Substitutions at an antibody interface with the ribosomal protein L7Ae

The target was the 50S ribosomal protein L7Ae from Oscillospiraceae, and the chain shown may be only one domain of it. Proteins of this family are known for binding RNA.

Target sequence: MMSYSKCAVKIMDKVYKALGLAKRAGKVKSGEKNCKDAIISGMAYLVILAEDISKNTHKNITDSCKYYNVEYVTFGNMLNLGHAIGNDFNACVAVCDEGLAGLVKKNLLQI

The site was built mostly from helices, which supplied the target's Glu32, Lys33, Lys36, Asp37, Ile40, Ser41, Asn60, Tyr67, Tyr68 and Glu98. One strand gave Tyr45, and loops gave Gly42, Met43, Ala44, Asn69, Val70 and Glu71. It was a mixed surface: charged groups, a greasy spot at Ile40, and exposed backbone from Ile40 to Ala44.

The binder was an antibody Fv, a heavy and a light variable domain, each numbered sequentially along its own chain.

Starting design: VH: EVQLVQSGAEVKKPGASVKVSCKASGFSFSSHQVHWVRQRPGQGLEWIGWINPFDGDTMFDPKFQGKARITVDASISTAYLELSRLRSDDTAVYYCSRRSLRYWGQGTLVTVSS VL: AVVMTQTPLSLPVTLGQPASISCKSSQSLVDKDGINILNWFQQRPGQSPKRLIYLASNRDSGVPDRFSGSGSGTDFTLKISRVEAEDLGVYYCWQNFKHPITFGQGTKLEIK

Modelled complex:
């Protein structure tokens, strides 16, 4: 009996909870520069980009992900992404642990 | 933790080929390049190339183009380096590496002698 | 290809004393965002290389704080503030900014 928007919110909420877990474990890098550093250095296992970021930021991060072969997804928005990891706003988040990145991906695939 | 386990040492004659394997642990095999690097006796490091396990794309140092072939078998999380037309100066330890050369295999000694 | 030149190639030291290794690249290693894509390995005798420093100045996990990296553009330095016996081996700078990935010749750190 859930509407489409209620189902989507529940699935999105699981993704945000997994990111929160990763943050509490100390396995998250946040912000454009920190994400780019994690991508180049091989620390990032999964990069999440907010859907409402600028085209320039999106291109900068995804070009690095493609060059260094790091998986990325576009998901959520800057407000909710920031809130999930204890910040006001974030354009991107890098998950720097293989298992926690797997958990985040598993929840994304439910969409 | 990430582990890379390579096949054992090889002894070959000039003109032969060799195939070295690198088995990766973990469930993210397809999510990052596998690099091959060699080290000849008493010398420094030489990057050979990489493969993207997701799509099979490769990149090589020009001096290994046509000499080296890099492949993967994703079903067993394994990358391979094949070297053809071996010469004595191909004697080296061959390493696989991942995650911007953060993680390294134990190395495989390939000896080419007549 | 980007040529990486290390000096010195051999560095005899006394335990407890500092050591400094220079790395120069033939091209700038700074990307458009100001990130210096230059890294350092340590290779102990008989072992695989171990990454020490990434992106010019960041210590990798488990690397003691007596190791520090600095520099930008084409000039980079690795410093060991107080050399210990386990620091013996060869140190390489390397870049993954441009293909092919290239390494310095190595600097052998040895005790006098």
């Amino acid at each position: 009996m859930m509407s489409y928007s209620k189902c989507a919110v529940k699935i999105m909420d699981k993704v945000y909870k997994a990111l929160g877990l990763a943050k509490r474990a100390g396995k998250v890098k946040s912000g454009e520069k920190n994400c780019k550093d994690a991508i180049i250095s091989g620390m990032a296992y999964l990069v999440i980009l907010a859907e409402d970021i600028s085209k320039n930021t999106h291109k900068n991060i995804t070009d690095s992900c493609k060059y260094y072969n790091v998986e990325y997804v576009t998901f959520g928005n800057m407000l909710n992404l920031g809130h999930a990891i204890g910040n006001d706003f974030n354009a991107c988040v890098a998950v720097c642990d293989e298992g926690l990145a797997g958990l985040v991906k598993k929840n994304l695939l439910q969409i | 933790e990430v582990q890379l386990v390579q096949s054992g040492a090889e002894v070959k004659k000039p003109g032969a080929s060799v195939k070295v394997s690198c088995k990766a642990s973990g469930f993210s095999f397809s999510s990052h390049q596998v690099h091959w690097v060699r080290q000849r006796p008493g010398q420094g490091l030489e990057w050979i190339g990489w493969i993207n396990p997701f799509d099979g794309d490769t990149m090589f140092d020009p001096k290994f183009q046509g000499k080296a072939r890099i492949t993967v078998d994703a079903s067993i999380s394994t990358a391979y380096l094949e070297l053809s037309r071996l010469r004595s100066d191909d004697t080296a330890v061959y390493y696989c590496s991942r995650r911007s050369l953060r993680y390294w295999g134990q190395g495989t000694l390939v000896t080419v002698s007549s | 290809a980007v040529v990486m030149t290390q000096t010195p190639l051999s560095l005899p030291v006394t335990l407890g004393q500092p050591a400094s290794i220079s790395c120069k690249s033939s091209q700038s290693l700074v990307d458009k965002d100001g990130i210096n894509i230059l890294n350092w390995f340590q290779q102990r005798p008989g072992q695989s290389p171990k990454r020490l420093i990434y992106l010019a100045s960041n210590r990798d996990s488990g690397v003691p704080d007596r190791f520090s990296g600095s520099g930008s553009g084409t000039d980079f330095t690795l410093k060991i503030s107080r050399v210990e016996a386990e620091d013996l081996g060869v140190y390489y700078c390397w870049q993954n900014f441009k293909h092919p990935i290239t390494f310095g010749q190595g600097t052998k750190l040895e005790i006098k």

At the outset, the heavy chain's first loop met the target's Glu98, Tyr67, Tyr68 and Asn69, while its third loop reached the backbone around Gly42. The light chain set Asp31 and Asp33 against the target's Lys36, and laid Ile35, Ile37 and Leu55 against Ile40. Every structure and every verdict on binding here was computed; nothing was tested at the bench.

1. The first mutant carried one substitution, heavy Ser100Thr, in the third heavy loop. Ser100 used its side chain to hydrogen-bond the target's Ile40 backbone, and it rested against Ser41. After Ser100Thr, the binder likely bound much more loosely than the starting design, which remained the best design so far. The model gave no dependable placement for Thr100, so its contacts could not be read. Threonine keeps the hydroxyl but adds a methyl, and that extra bulk may have been unwelcome.

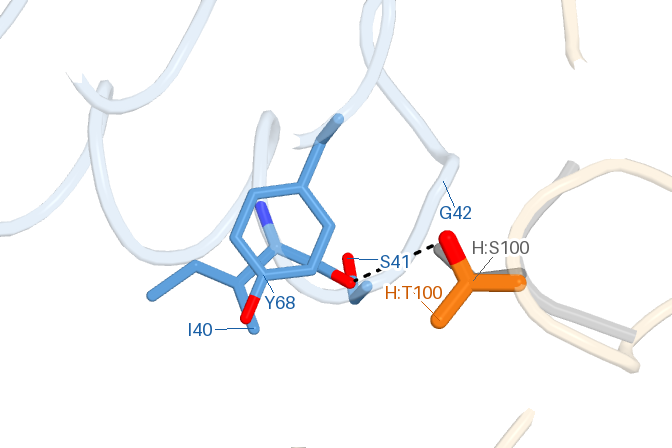
Heavy Ser100Thr near the target's Ile40, Ser41, Gly42 and Tyr68, with the old side chain in gray, the new one in orange and the target's residues in blue. Only one of the repeated predictions is pictured each time, with dashes for its possible hydrogen bonds; some don't hold up in repeat predictions, and the text doesn't count them.

2. The second mutant combined heavy Gly26Asn, heavy Asn52Tyr and light Lys98Met. Gly26, in the first heavy loop, only grazed the target's Glu98. Asn52, in the second, hydrogen-bonded and packed against Asn69. Light Lys98 made slight contact with Tyr67. For this triple variant, we'd expect binding to be stronger than the starting design's, so all three substitutions were carried forward. Asn26 now hydrogen-bonded Glu98, Tyr52 packed on Asn69 without the old hydrogen bond, and Met98 still made only slight contact. Nearby, heavy His32 shifted to the backbone of Ala44 and to Tyr45, and heavy Gln33 to Asn69. The new polar contact with Glu98 may have helped, but the three changes were never separated.

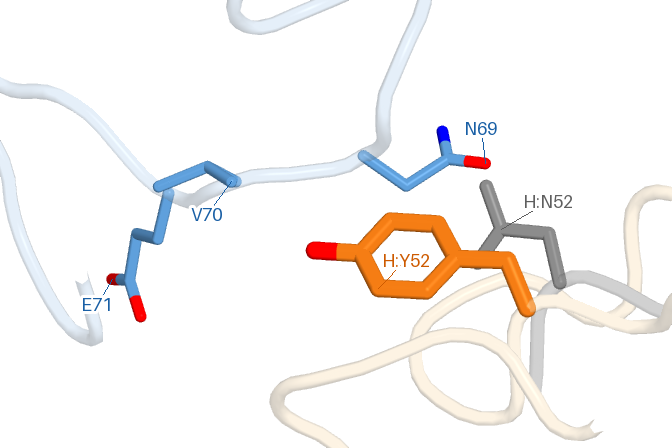
Heavy Asn52Tyr near the target's Asn69, Val70 and Glu71.

3. Next came heavy Asn26Tyr, heavy Ser28Thr and light Leu55Trp together. Asn26 hydrogen-bonded the target's Glu98. Ser28 bonded the same residue through both backbone and side chain, and also touched Tyr45. Leu55, in the second light loop, packed on Asp37 and Ile40. Judged against the best design so far, this combination conferred greatly diminished predicted binding, and it was set aside. No trustworthy arrangement of the new side chains emerged. All three were larger than the originals, so crowding is a fair guess, though which one mattered stayed open.

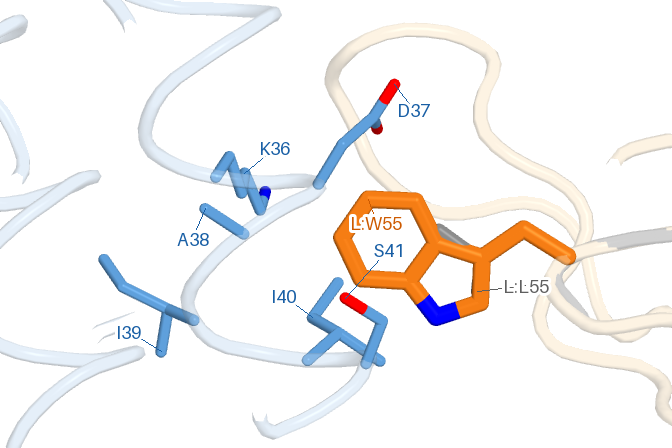
Light Leu55Trp, laid onto the earlier design's pose, near the target's Lys36, Asp37, Ala38, Ile39, Ile40 and Ser41.

4. This mutant joined heavy Val34Phe, heavy Tyr52Asn and light Ile35Tyr. Val34 had no steady contact with the target, Tyr52 packed on Asn69, and light Ile35 lay against Lys36 and Ile40. The second substitution restored the starting residue at position 52. Per the model, the trio probably impaired recognition of the target severely, and the best design so far stood. The predicted interface was too uncertain to interpret. Tyrosine is bulkier and more polar than isoleucine, which may have suited the patch by Ile40 poorly, but the other two changes could equally have been to blame.

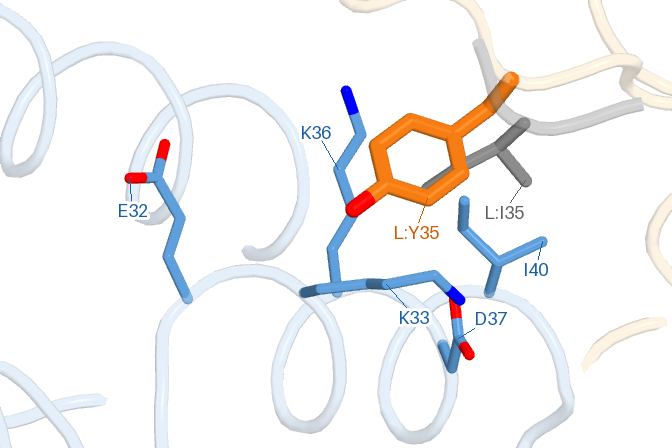
Light Ile35Tyr near the target's Glu32, Lys33, Lys36, Asp37 and Ile40.

5. Three heavy-chain substitutions followed: Gln33His, Tyr52Leu and Arg99Lys. Gln33 hydrogen-bonded and packed against the target's Asn69, and Tyr52 packed on that same residue. Arg99, in the third loop, hydrogen-bonded the backbone of Gly42 and Met43 as well as Tyr45, and packed on Gly42 and Tyr45. What happened to predicted binding with this set was that it went down, and by a lot, so none of it was kept. With no settled pose, the fate of those contacts was unknown. Leucine lacks tyrosine's aromatic ring, and lysine has fewer hydrogen-bonding groups than arginine; either loss might have contributed.

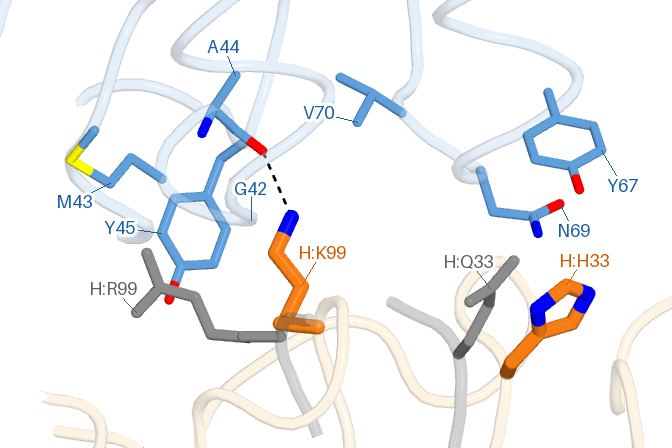
Heavy Arg99Lys and heavy Gln33His near the target's Gly42, Met43, Ala44, Tyr45, Tyr67, Asn69 and Val70.

6. Heavy Ser100Thr then returned, alone, this time in the improved background. Ser100 still bonded the backbone of the target's Ile40 and rested on Ser41. After Ser100Thr, the binder likely bound more loosely, though the predicted drop was not as severe as the first time. The best design so far kept its serine. Here the model did place Thr100: it held the Ile40 backbone, added the backbone of Gly42, and still touched Ser41. The contacts therefore don't explain the loss; the extra methyl remains a plausible suspect.

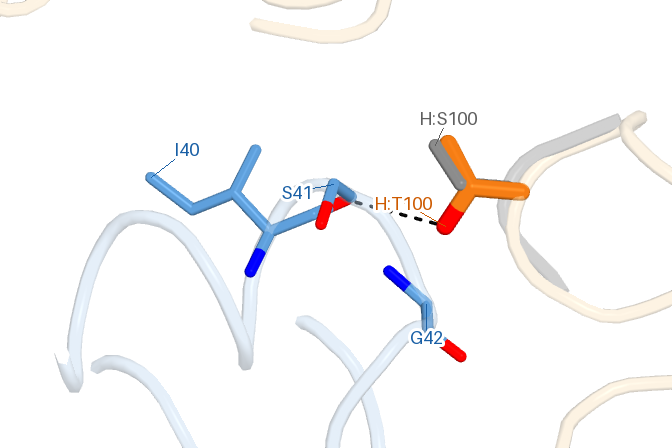
Heavy Ser100Thr in the later background, near the target's Ile40, Ser41 and Gly42.

7. The next mutant held heavy Tyr52Glu, heavy Ser100Asn and light Tyr54Met. Tyr52 packed on the target's Asn69, Ser100 bonded the Ile40 backbone and touched Ser41, and Tyr54, a light-chain framework residue, packed on Ser41 and Met43. For this variant, we'd expect binding to be far weaker than that of the best design so far, which was left unchanged. The model could not fix the new side chains in place. Glutamate swaps an aromatic surface for a negative charge, a doubtful trade beside Asn69, but the result belongs to the whole set.

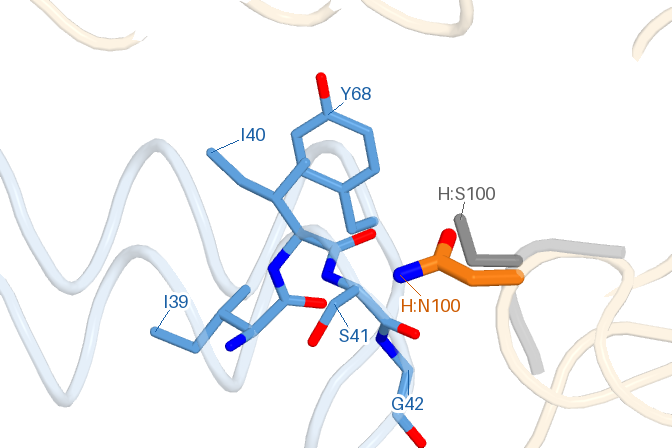
Heavy Ser100Asn, laid onto the earlier design's pose, near the target's Ile39, Ile40, Ser41, Gly42 and Tyr68.

8. Light Leu55Thr was a single substitution. Leu55 packed on the target's Asp37 and Ile40. Judged against the best design so far, Leu55Thr conferred diminished predicted binding, and leucine stayed. Thr55 kept its contact with Ile40 but lost the one with Asp37. Heavy Arg99 picked up packing on Met43, and light Arg51 on Ser41, evidently without making up the difference. Threonine is smaller and more polar, so it probably covered Ile40 less well.

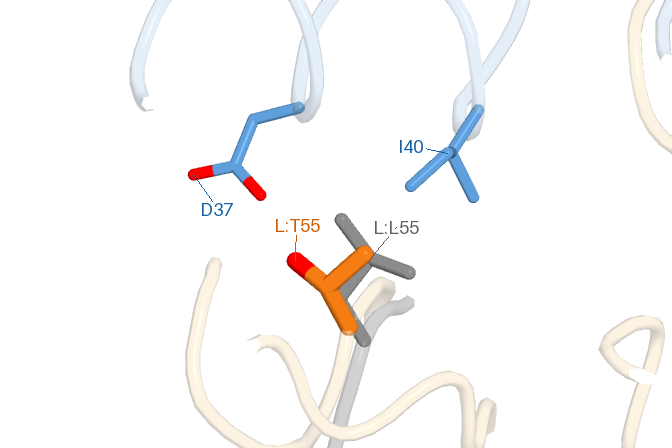
Light Leu55Thr near the target's Asp37 and Ile40.

9. The same position was then changed to asparagine, light Leu55Asn, again replacing the leucine that lay on the target's Asp37 and Ile40. Per the model, Leu55Asn probably impaired recognition of the target, and it was not carried forward. Asn55 gained a hydrogen bond to Asp37 but gave up the packing on Ile40, while the distant bond from heavy Asn26 to Glu98 also disappeared. One polar contact seemingly did not repay the lost greasy one.

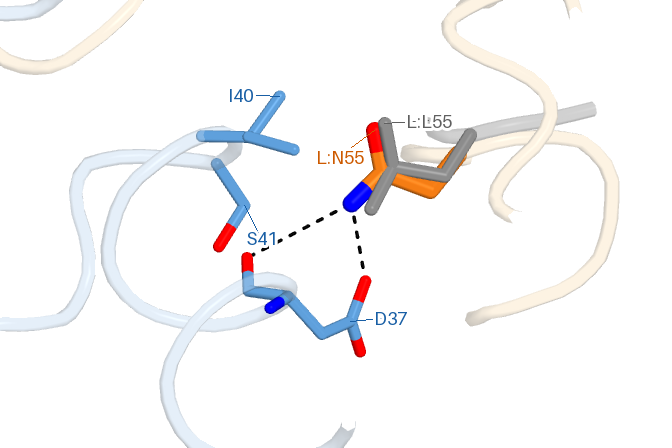
Light Leu55Asn near the target's Asp37, Ile40 and Ser41.

10. This mutant brought together heavy Ser28Val, light Ile35Leu and light Asn96Leu. Ser28 bonded the target's Glu98 through backbone and side chain and touched Tyr45. Ile35 packed on Lys36 and Ile40, and Asn96 reached Tyr68 through its backbone. What happened to predicted binding with these three was that it fell sharply; the best design so far held. No reliable pose came back. Valine has no hydroxyl to offer Glu98, which may be part of the story, though the combination hides each share.

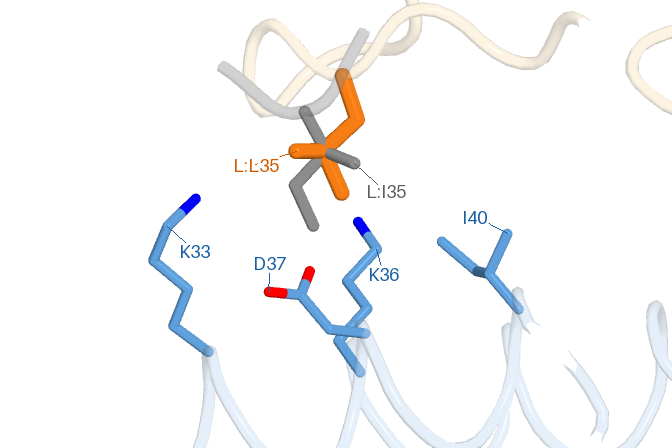
Light Ile35Leu near the target's Lys33, Lys36, Asp37 and Ile40.

11. Three light-chain substitutions came next: Lys32His, Tyr54Val and His99Met. Lys32 lay at the edge of contact with the target's Asn60, Tyr54 packed on Ser41 and Met43, and His99 hydrogen-bonded and packed on Tyr67. After this triple change, the binder likely bound much more loosely, and the parent was retained. His32 did gain a hydrogen bond to Asn60. Val54, however, lost Met43, and Met99 was left with only marginal contact to Tyr67. Methionine cannot replace histidine's hydrogen bond, a likely but unproven contributor.

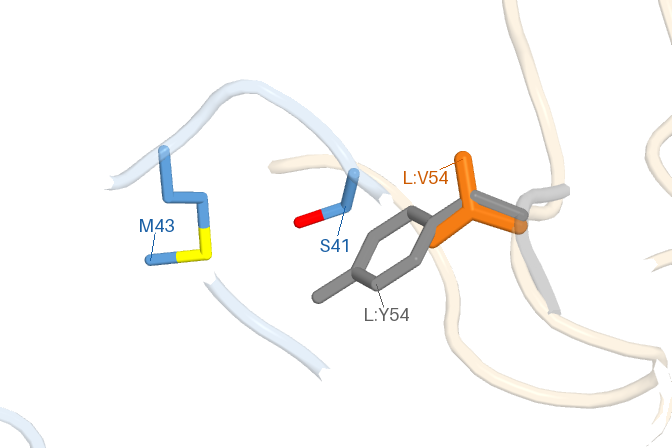
Light Tyr54Val near the target's Ser41 and Met43.

12. Heavy Ser28Pro, heavy Arg99Tyr and light Lys32Ser were combined next. Ser28 held the target's Glu98 by backbone and side chain, Arg99 bonded the Gly42 and Met43 backbone and Tyr45, and Lys32 sat at the fringe of Asn60. For this variant, we'd expect binding to be far weaker than that of the best design so far, which again survived. Pro28 merely packed on Glu98, Tyr99 packed on Gly42 and Tyr45 without hydrogen bonds, and Ser32 brushed Lys36. The lost polar contacts probably hurt, with no way to apportion the damage.

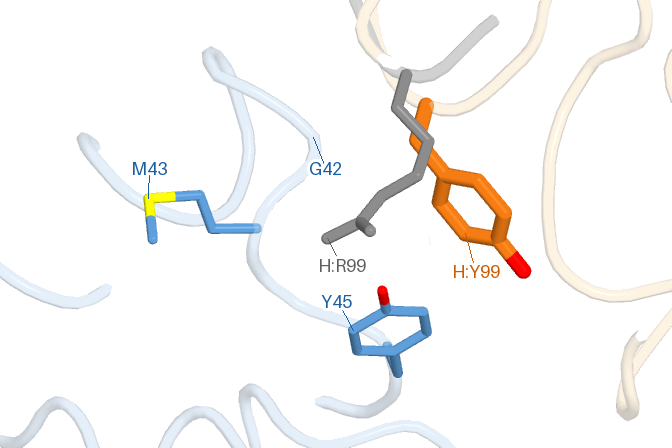
Heavy Arg99Tyr near the target's Gly42, Met43 and Tyr45.

13. Light Ile37Lys stood alone. Ile37, in the first light loop, packed on the target's Ile40. Judged against the best design so far, Ile37Lys conferred much poorer predicted binding, and isoleucine was kept. The model no longer gave a pose worth reading. A positive charge probably fitted badly where a greasy side chain had met Ile40.

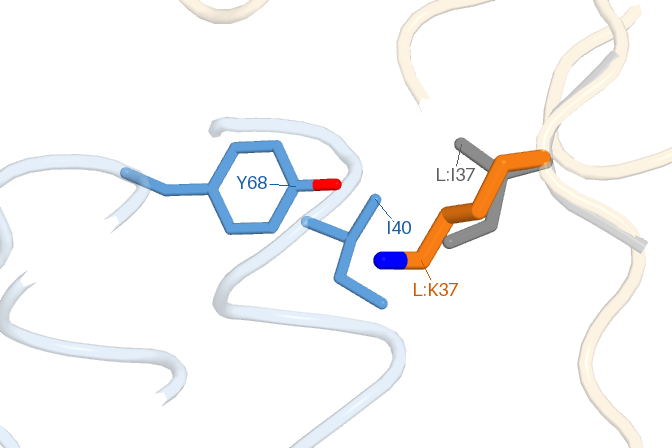
Light Ile37Lys, laid onto the earlier design's pose, near the target's Ile40 and Tyr68.

14. Heavy Arg99Asn was also tested singly. Arg99 bonded the backbone of the target's Gly42 and Met43 and the residue Tyr45, and packed on Gly42 and Tyr45. Per the model, Arg99Asn probably enhanced recognition of the target, so Asn99 joined the best design so far. Asn99 kept hydrogen bonds to the Gly42 backbone and to Tyr45, along with the packing on Gly42, but lost the Met43 bond and the packing on Tyr45. The contacts alone don't explain the gain; a shorter, uncharged polar side chain may simply have fitted better.

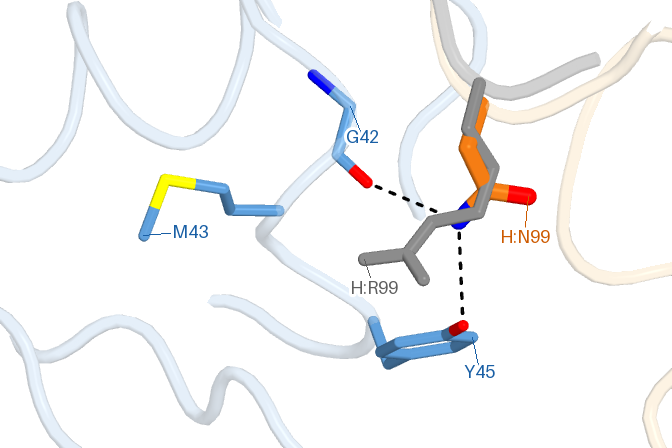
Heavy Arg99Asn near the target's Gly42, Met43 and Tyr45.

15. Light Ile35Glu was again a lone substitution. Ile35 packed on the target's Lys36 and Ile40. What happened to predicted binding with Ile35Glu was that it went down steeply, and Ile35 stayed. Glu35 formed a salt bridge with Lys33 but sat near Asp37, which carries the same negative charge, and the greasy packing was gone. That repulsion and loss probably outweighed the new bridge.

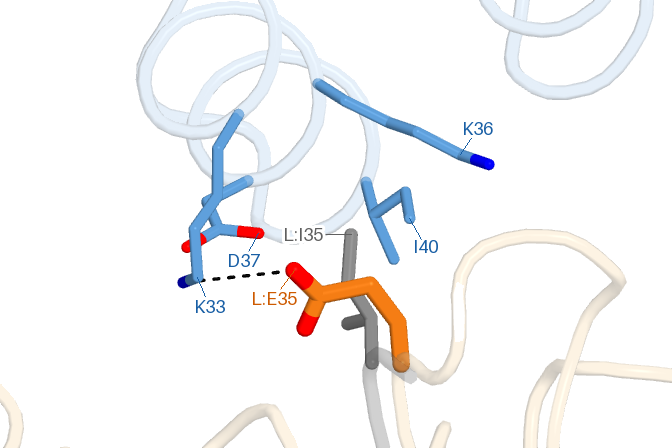
Light Ile35Glu near the target's Lys33, Lys36, Asp37 and Ile40.

The overall best was therefore the mutant from the fourteenth trial, with heavy Asn26, Tyr52 and Asn99 and light Met98. It was predicted to bind far better than the starting design.

Final design: VH: EVQLVQSGAEVKKPGASVKVSCKASNFSFSSHQVHWVRQRPGQGLEWIGWIYPFDGDTMFDPKFQGKARITVDASISTAYLELSRLRSDDTAVYYCSRNSLRYWGQGTLVTVSS VL: AVVMTQTPLSLPVTLGQPASISCKSSQSLVDKDGINILNWFQQRPGQSPKRLIYLASNRDSGVPDRFSGSGSGTDFTLKISRVEAEDLGVYYCWQNFMHPITFGQGTKLEIK

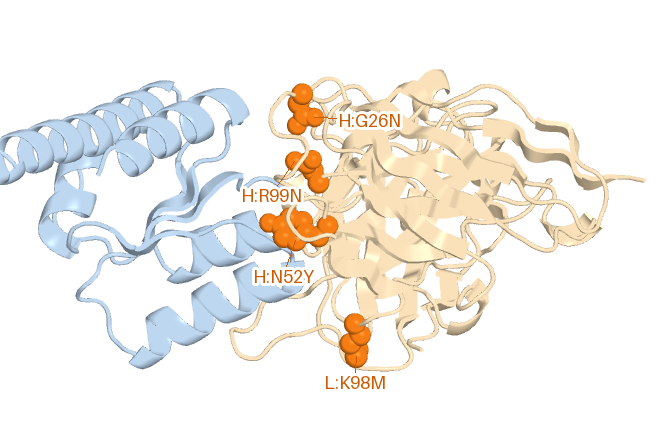
The whole final complex, with the target in pale blue, the binder in pale orange and the side chains that differ from the start as orange spheres.

So what does this target want from a binder? Around its Ile40, the predictions favor greasy light-chain residues. Leucine at 55 outdid threonine and asparagine, and isoleucine at 35 and 37 outdid a charged replacement; larger or reshaped side chains at 35 and 55 fared poorly only in combinations. Against the Ile40 to Gly42 backbone, they favor a small hydroxyl, serine at heavy 100, over even threonine. Beside Gly42 and Tyr45, they favor a short, neutral, polar residue, asparagine at heavy 99.

Near Glu98, hydrogen-bonding residues at heavy 26 and 28 look favorable, and so does an aromatic at heavy 52 over Asn69, but those lessons rest on combined changes. Light Asp31 and Asp33, paired with the target's Lys36, were never varied; opposite charge makes them sensible to keep. What the predictions advise against is charge placed on the Ile40 patch, and trading its greasy cover for a single polar contact.